# Mutating a nanobody against a Clostridium ABC transporter substrate-binding protein

Target sequence, possibly one domain of the protein: MFNRIITRFVSRKGIVIKNLKDLSGKKIAVPQFGNTQDLTLRKILSDNGLKDKTKGGTVEVRQAANADILALLQKGDIDAALVPEPWGSRLIKEKSANIILDYKDVFR

Starting nanobody, numbered sequentially like the target: EVKLVESGGGLVQPGGSLRLSCAASGSGSSMDPMGWYRQTPGKQRDLVADIYSSGKIYYGDSVKGRFTISRDNTKNTVYLQMNSLKPEDTAVYYCYGDNKNNEVYWGQGTQVTVSS

Predicted starting complex, target first:
């Protein structure tokens, strides 16, 4: 019954994200440019005065497969990611990431 | 549109076995990984097993050694052999997979009940 797609915003252990302006200078992965996670990230950045490096900002946004996110976070190749469930919960259960935002916190 | 269709659920006695199947069909139905989550009432979905096209396999801790996941590379179908079933394996088993665009798809679920 619970087939809705829920997006989680998570960060690697080893960094502290106290507020969304802390995303400046970070490397953030999304599963596919142009999809829900990418659009959500772009809105989060804009709402906080941040931009992708391709638009002259300080945030590096890259595409990475959901299944690769764990390894990328553990290696420090990325600092954070937006991922659809079940990938977010899997990362949290394995204690490999911290939650930055639930999807409800990012939609207006 | 991609569809995931589970089959093979049912009622079984403790110590028994079941085999679940999940077939992906439709446009863009090549999935990597594919696998199974399960859910009991009042709890979150837990990973049971998934398998990658590379052959890499992950199992949930509570099923390791008792369940075996396999994949038919030609049919976009994943199988879950469930041996030595226990009452705590009672759950709805959901097939899932990621398509090439990293979009997650879920099946409707199949009930497995382990009870005497």
């Amino acid at each position: 019954m619970f087939n809705r797609i829920i997006t989680r915003f998570v960060s690697r252990k080893g960094i502290v994200i106290k507020n969304l302006k802390d995303l400046s200078g970070k490397k953030i992965a999304v599963p596919q440019f142009g999809n829900t996670q990418d659009l959500t990230l772009r809105k989060i950045l804009s709402d906080n005065g941040l931009k992708d490096k391709t638009k002259g900002g300080t945030v590096e946004v890259r595409q990475a497969a959901n299944a690769d996110i764990l390894a990328l976070l553990q290696k420090g190749d990325i600092d954070a990611a937006l991922v659809p469930e079940p990938w977010g919960s899997r990362l949290i259960k394995e204690k490999s990431a911290n939650i930055i935002l639930d999807y409800k916190d990012v939609f207006r | 549109e991609v569809k995931l269709v589970e089959s093979g659920g049912g009622l079984v006695q403790p110590g028994g076995s079941l085999r679940l199947s999940c077939a992906a069909s439709g446009s863009g139905s090549s999935m990597d990984p594919m696998g199974w989550y399960r859910q009991t009432p009042g709890k979150q979905r837990d990973l049971v097993a998934d398998i990658y096209s590379s052959g890499k396999i992950y199992y949930g801790d509570s099923v390791k050694g008792r369940f075996t996941i396999s994949r038919d590379n030609t049919k976009n179908t994943v199988y879950l052999q469930m041996n030595s079933l226990k009452p705590e394996d009672t759950a709805v088993y959901y097939c899932y997979g990621d398509n090439k665009n990293n979009e997650v798809y879920w099946g409707q679920g199949t009930q497995v009940t382990v009870s005497s």

Nothing here is measured: every structure and every effect on binding is a model's prediction.

## Design 1: Y96W

For Y96W, the predicted call is improved binding relative to the starting sequence. In the nanobody's CDR3, Y96 rests against target P86 and hydrogen-bonds to target R90. Tryptophan gives up that bond, keeps P86 and reaches target W87, so its broader ring probably covers this helical patch more fully. Nanobody Y52 also trades its contact with target A67 for a hydrogen bond to R90. This design becomes the parent sequence, the best so far and the base for further mutations.

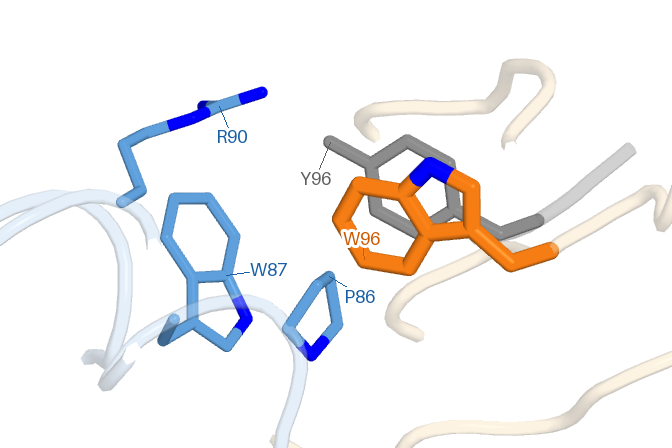
Y96W beside target P86, W87 and R90, with the old side chain in gray, the new one in orange and target residues in blue. Each close-up shows one of several predicted models, with close polar atoms joined by dashes; only those that persist from model to model count as bonds in the text.

## Design 2: D98F

I'd call D98F a heavy loser for predicted binding. Nanobody D98, in CDR3, hydrogen-bonds to target N66 and W87 while lying against W87. Phenylalanine is bulkier and cannot make those bonds, which may be why the model cannot place the variant reliably. D98 stays.

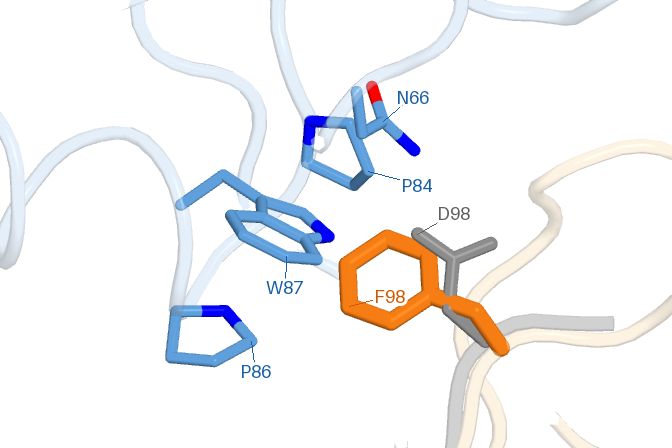
D98F laid onto the earlier design's pose, with target N66, P84, P86 and W87.

## Design 3: D98I

Set against the parent sequence, D98I is predicted to bind far more weakly. No dependable binding arrangement emerges. Isoleucine is smaller than phenylalanine but equally unable to hydrogen-bond with target N66 and W87, suggesting that lost polarity matters as well as size. The mutation is dropped.

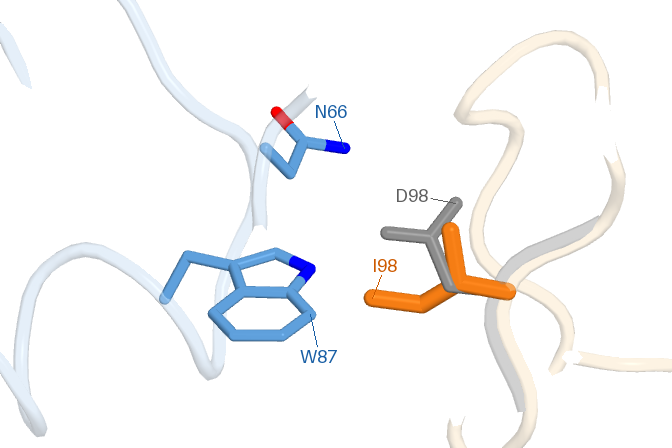
D98I laid onto the earlier design's pose, with target N66 and W87.

## Design 4: Y52I

Against the target, Y52I performs far worse than the parent sequence in the prediction. Nanobody Y52, in CDR2, hydrogen-bonds to target R90 at this stage. Isoleucine has neither the hydroxyl nor the flat ring, and the variant's placement becomes uncertain. Either loss could contribute, and Y52 is retained.

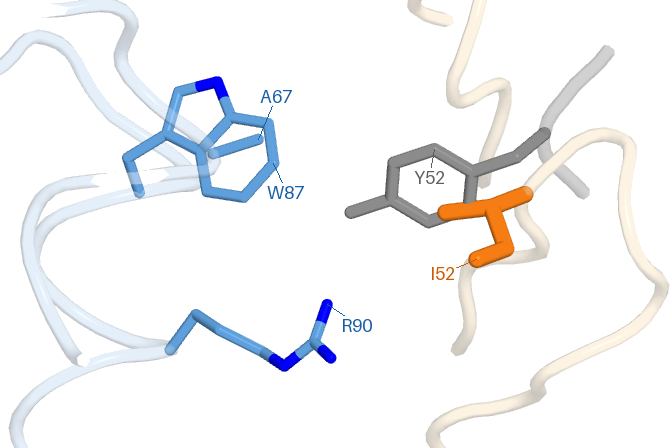
Y52I with target A67, W87 and R90.

## Design 5: D98N

D98N helps binding when evaluated computationally. Asparagine preserves the aspartate's hydrogen bonds to target N66 and W87, along with its contact against W87. It has nearly the same shape but no charge, so it plausibly costs less to shield from water. Nearby, nanobody N102 gains contact with target N66 and loses a hydrogen bond to the backbone of target P31. D98N joins the parent sequence.

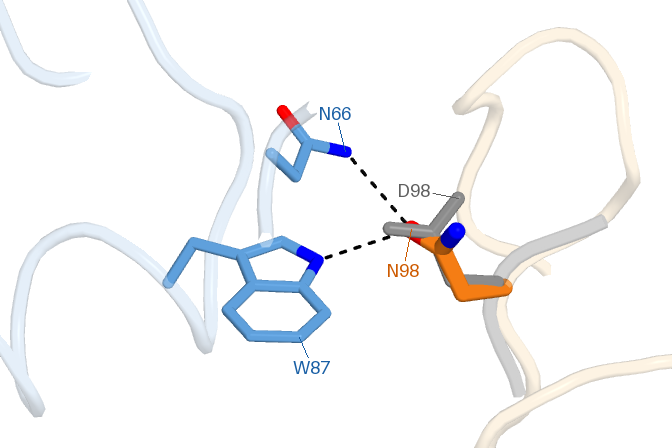
D98N with target N66 and W87.

## Design 6: P33M

From what the model says, P33M likely diminishes binding severely. Nanobody P33, in CDR1, sits against target W87, whereas the methionine variant has no trustworthy docked position. A long, flexible side chain may fit poorly here, and removing proline may loosen the loop. P33 stays.

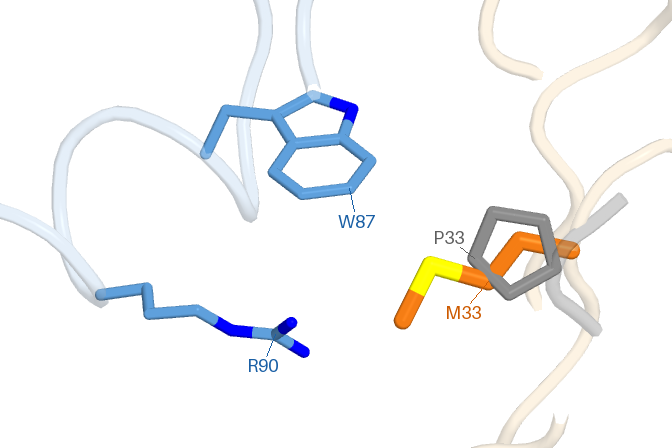
P33M with target W87 and R90.

## Design 7: P33G+N98Q

The predicted call for P33G+N98Q is greatly weakened binding relative to the parent sequence. Both original residues touch target W87, and N98 also hydrogen-bonds to it and to target N66. Glycine removes the proline ring, while glutamine pushes the amide farther out. The model cannot settle on a complex, but the blame cannot be assigned to either mutation alone. Neither is kept.

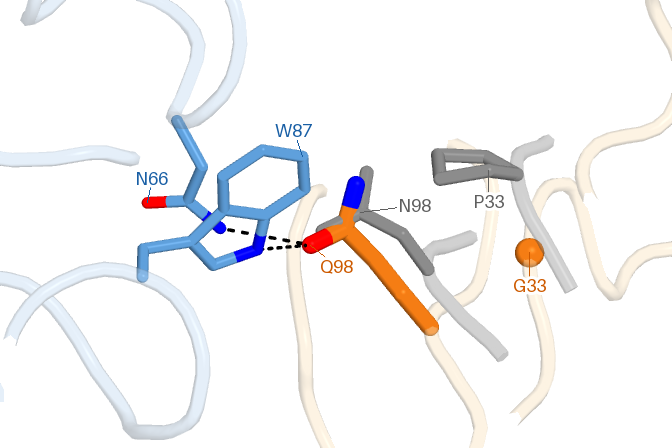
P33G+N98Q with target N66 and W87.

## Design 8: N102M

I'd call N102M a loser for predicted binding. Nanobody N102, in CDR3, touches target P31, A65 and N66, and its side chain hydrogen-bonds to the N66 backbone. Methionine keeps P31, A65 and the bond from its own backbone to N66, and adds target Q32, but loses the side-chain bond.

Other contacts shift too. Nanobody Y37 and N101 gain hydrogen bonds to target S89 and N35, respectively, and nanobody Y94 meets target M1. However, nanobody N98 no longer packs against target W87, nor V104 against target P86. The new contacts apparently do not make up for these losses, and the parent sequence stands.

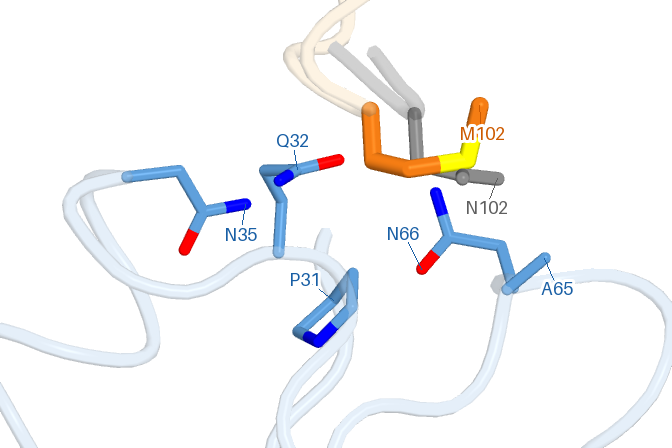
N102M with target P31, Q32, N35, A65 and N66.

## Design 9: Y58T+N102Q

Compared with the parent sequence, Y58T+N102Q shows superior predicted binding. In CDR2, Y58 only grazes target R90 and K93, and threonine makes no lasting contact. Q102 no longer packs against target N66, but keeps its hydrogen bonds to that residue and its contacts with target P31 and A65. Framework Y37 gains a hydrogen bond to R90.

Keeping an amide at 102 seems to suit this site, although the two mutations are not tested separately and neither can claim the gain. Both enter the parent sequence.

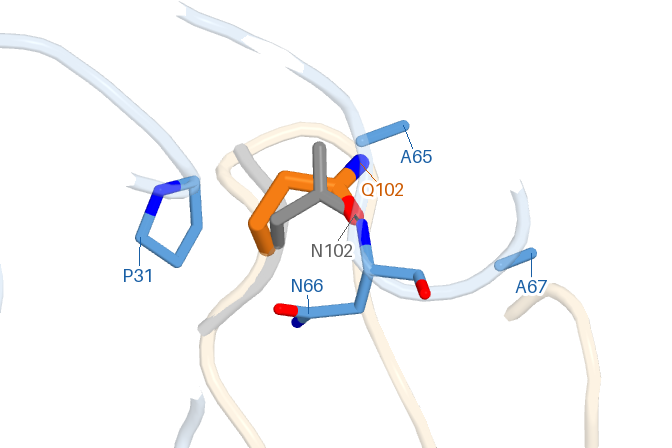
N102Q with target P31, A65, N66 and A67.

## Design 10: N101H

In the model, N101H performs about on par with the parent sequence. Asparagine and histidine at this CDR3 position both merely brush target Q32 and N35, so the swap probably has little to gain or disrupt. N101 stays.

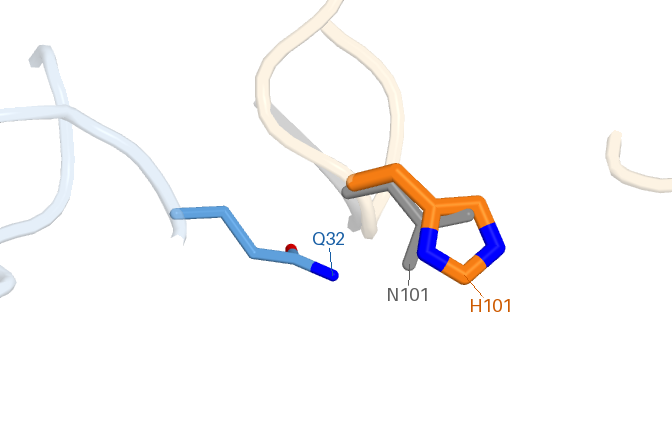
N101H with target Q32.

## Design 11: N98L

Evaluated by the model, N98L hurts binding badly. Leucine resembles asparagine in size and branching but cannot reproduce its hydrogen bonds to target N66 and W87. The variant finds no convincing fit, which strengthens the inference that this position needs polar atoms. N98 is retained.

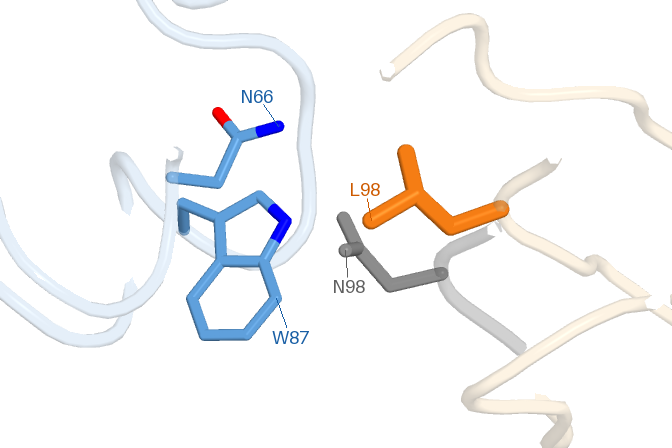
N98L with target N66 and W87.

## Design 12: E103Q

The model suggests that E103Q likely enhances binding. Neither glutamate nor glutamine at this CDR3 position touches the target consistently, so contacts do not explain the gain. Removing the charge might influence the loop or longer-range electrostatics. E103Q is carried into the parent sequence.

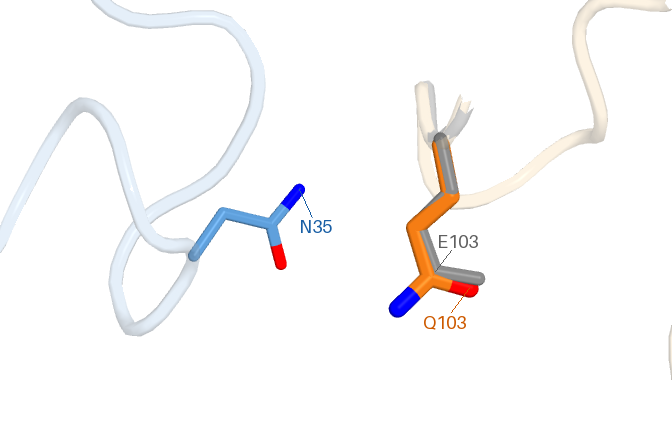
E103Q with target N35.

## Design 13: N98F

For N98F, the predicted call is sharply weakened binding relative to the parent sequence. As when it replaces aspartate, phenylalanine leaves the complex poorly defined. An aromatic ring near target W87 might look attractive, but it apparently cannot stand in for the hydrogen bonds to N66 and W87. N98 stays.

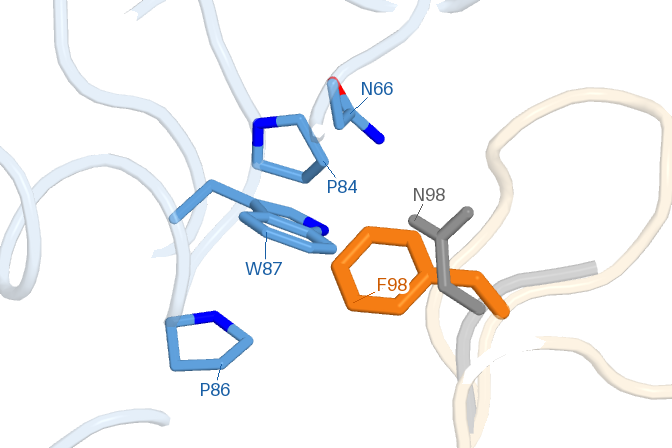
N98F laid onto the earlier design's pose, with target N66, P84, P86 and W87.

## Design 14: Y52L

I'd call Y52L a loser on predicted binding. By now, nanobody Y52 makes only glancing contact with target A67, W87 and R90. Leucine holds none of these, and the hydrogen bond from nanobody Y37 to R90 disappears. Together with Y52I, this suggests that tyrosine supports the arrangement around R90 better than an aliphatic side chain does. Y52 remains.

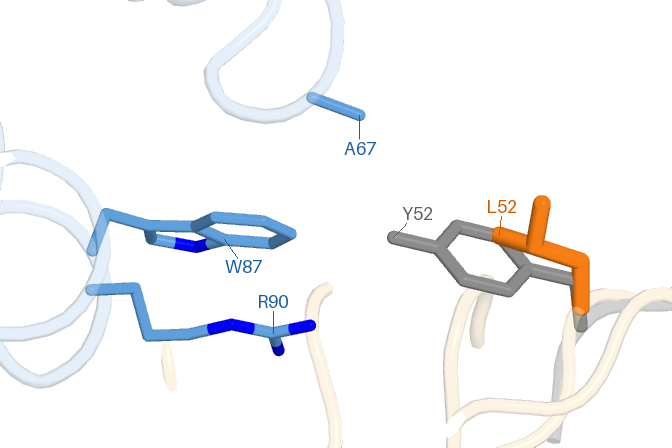
Y52L with target A67, W87 and R90.

## Design 15: N98L on the E103Q background

Set against the parent sequence that now includes Q103, N98L again has far inferior predicted binding. The model still cannot position it with confidence, so the change at 103 does not appear to offset the missing hydrogen bonds to target N66 and W87. It is discarded.

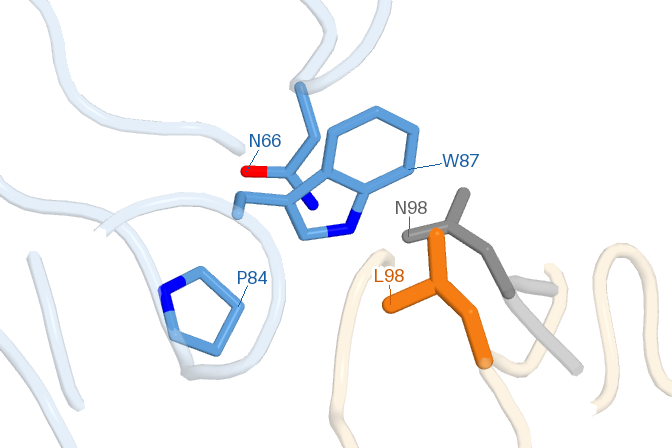
N98L with target N66, P84 and W87.

## Design 16: N98Y

Against the target, N98Y is predicted to perform much worse than the parent sequence. No reliable complex emerges. Tyrosine can hydrogen-bond, but its hydroxyl sits at the far end of a large ring, probably in the wrong place to replace the amide's bonds to target N66 and W87. N98 is kept.

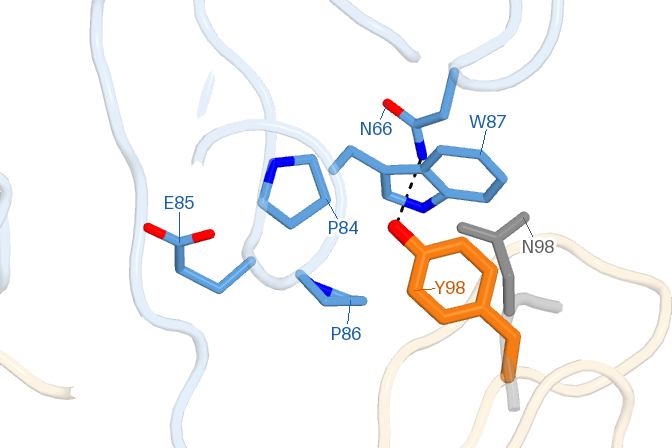
N98Y with target N66, P84, E85, P86 and W87.

## The resulting nanobody

The best overall is design 12, carrying Y58T+Y96W+D98N+N102Q+E103Q. It is predicted to bind far better than the starting nanobody, with a confidently modelled interface.

Final sequence: EVKLVESGGGLVQPGGSLRLSCAASGSGSSMDPMGWYRQTPGKQRDLVADIYSSGKITYGDSVKGRFTISRDNTKNTVYLQMNSLKPEDTAVYYCWGNNKNQQVYWGQGTQVTVSS

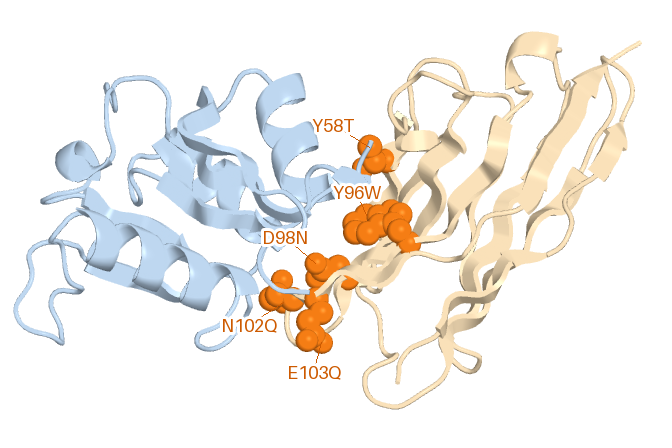
The whole final complex, with the target in pale blue, the nanobody in pale orange and side chains that differ from the start as orange spheres.

## What this target wants from a binder

The predictions favor broad ring and hydrophobic contacts on the target's helical P86, W87 and R90. Nanobody W96 touches all three, P33 meets W87, and Y37, V104 and W106 gather around P86, with V104 also reaching target P84. Target R90 takes polar partners as well, forming a salt bridge with nanobody D50 and a hydrogen bond with Y37. Framework R45 lies against target F2.

Around target N66, the predictions favor precisely placed polar groups. Position 98 does best with a short, neutral amide that bonds to N66 and W87. At 102, an amide bonds to N66 while resting against target P31 and A65, and neighboring N101 meets target Q32 and N35 in the final model. Glutamine is preferred to glutamate at 103, despite making no steady contact.

The predictions argue against aliphatic or aromatic side chains at 98, methionine at 102, and isoleucine or leucine at 52. They also favor leaving P33 in place.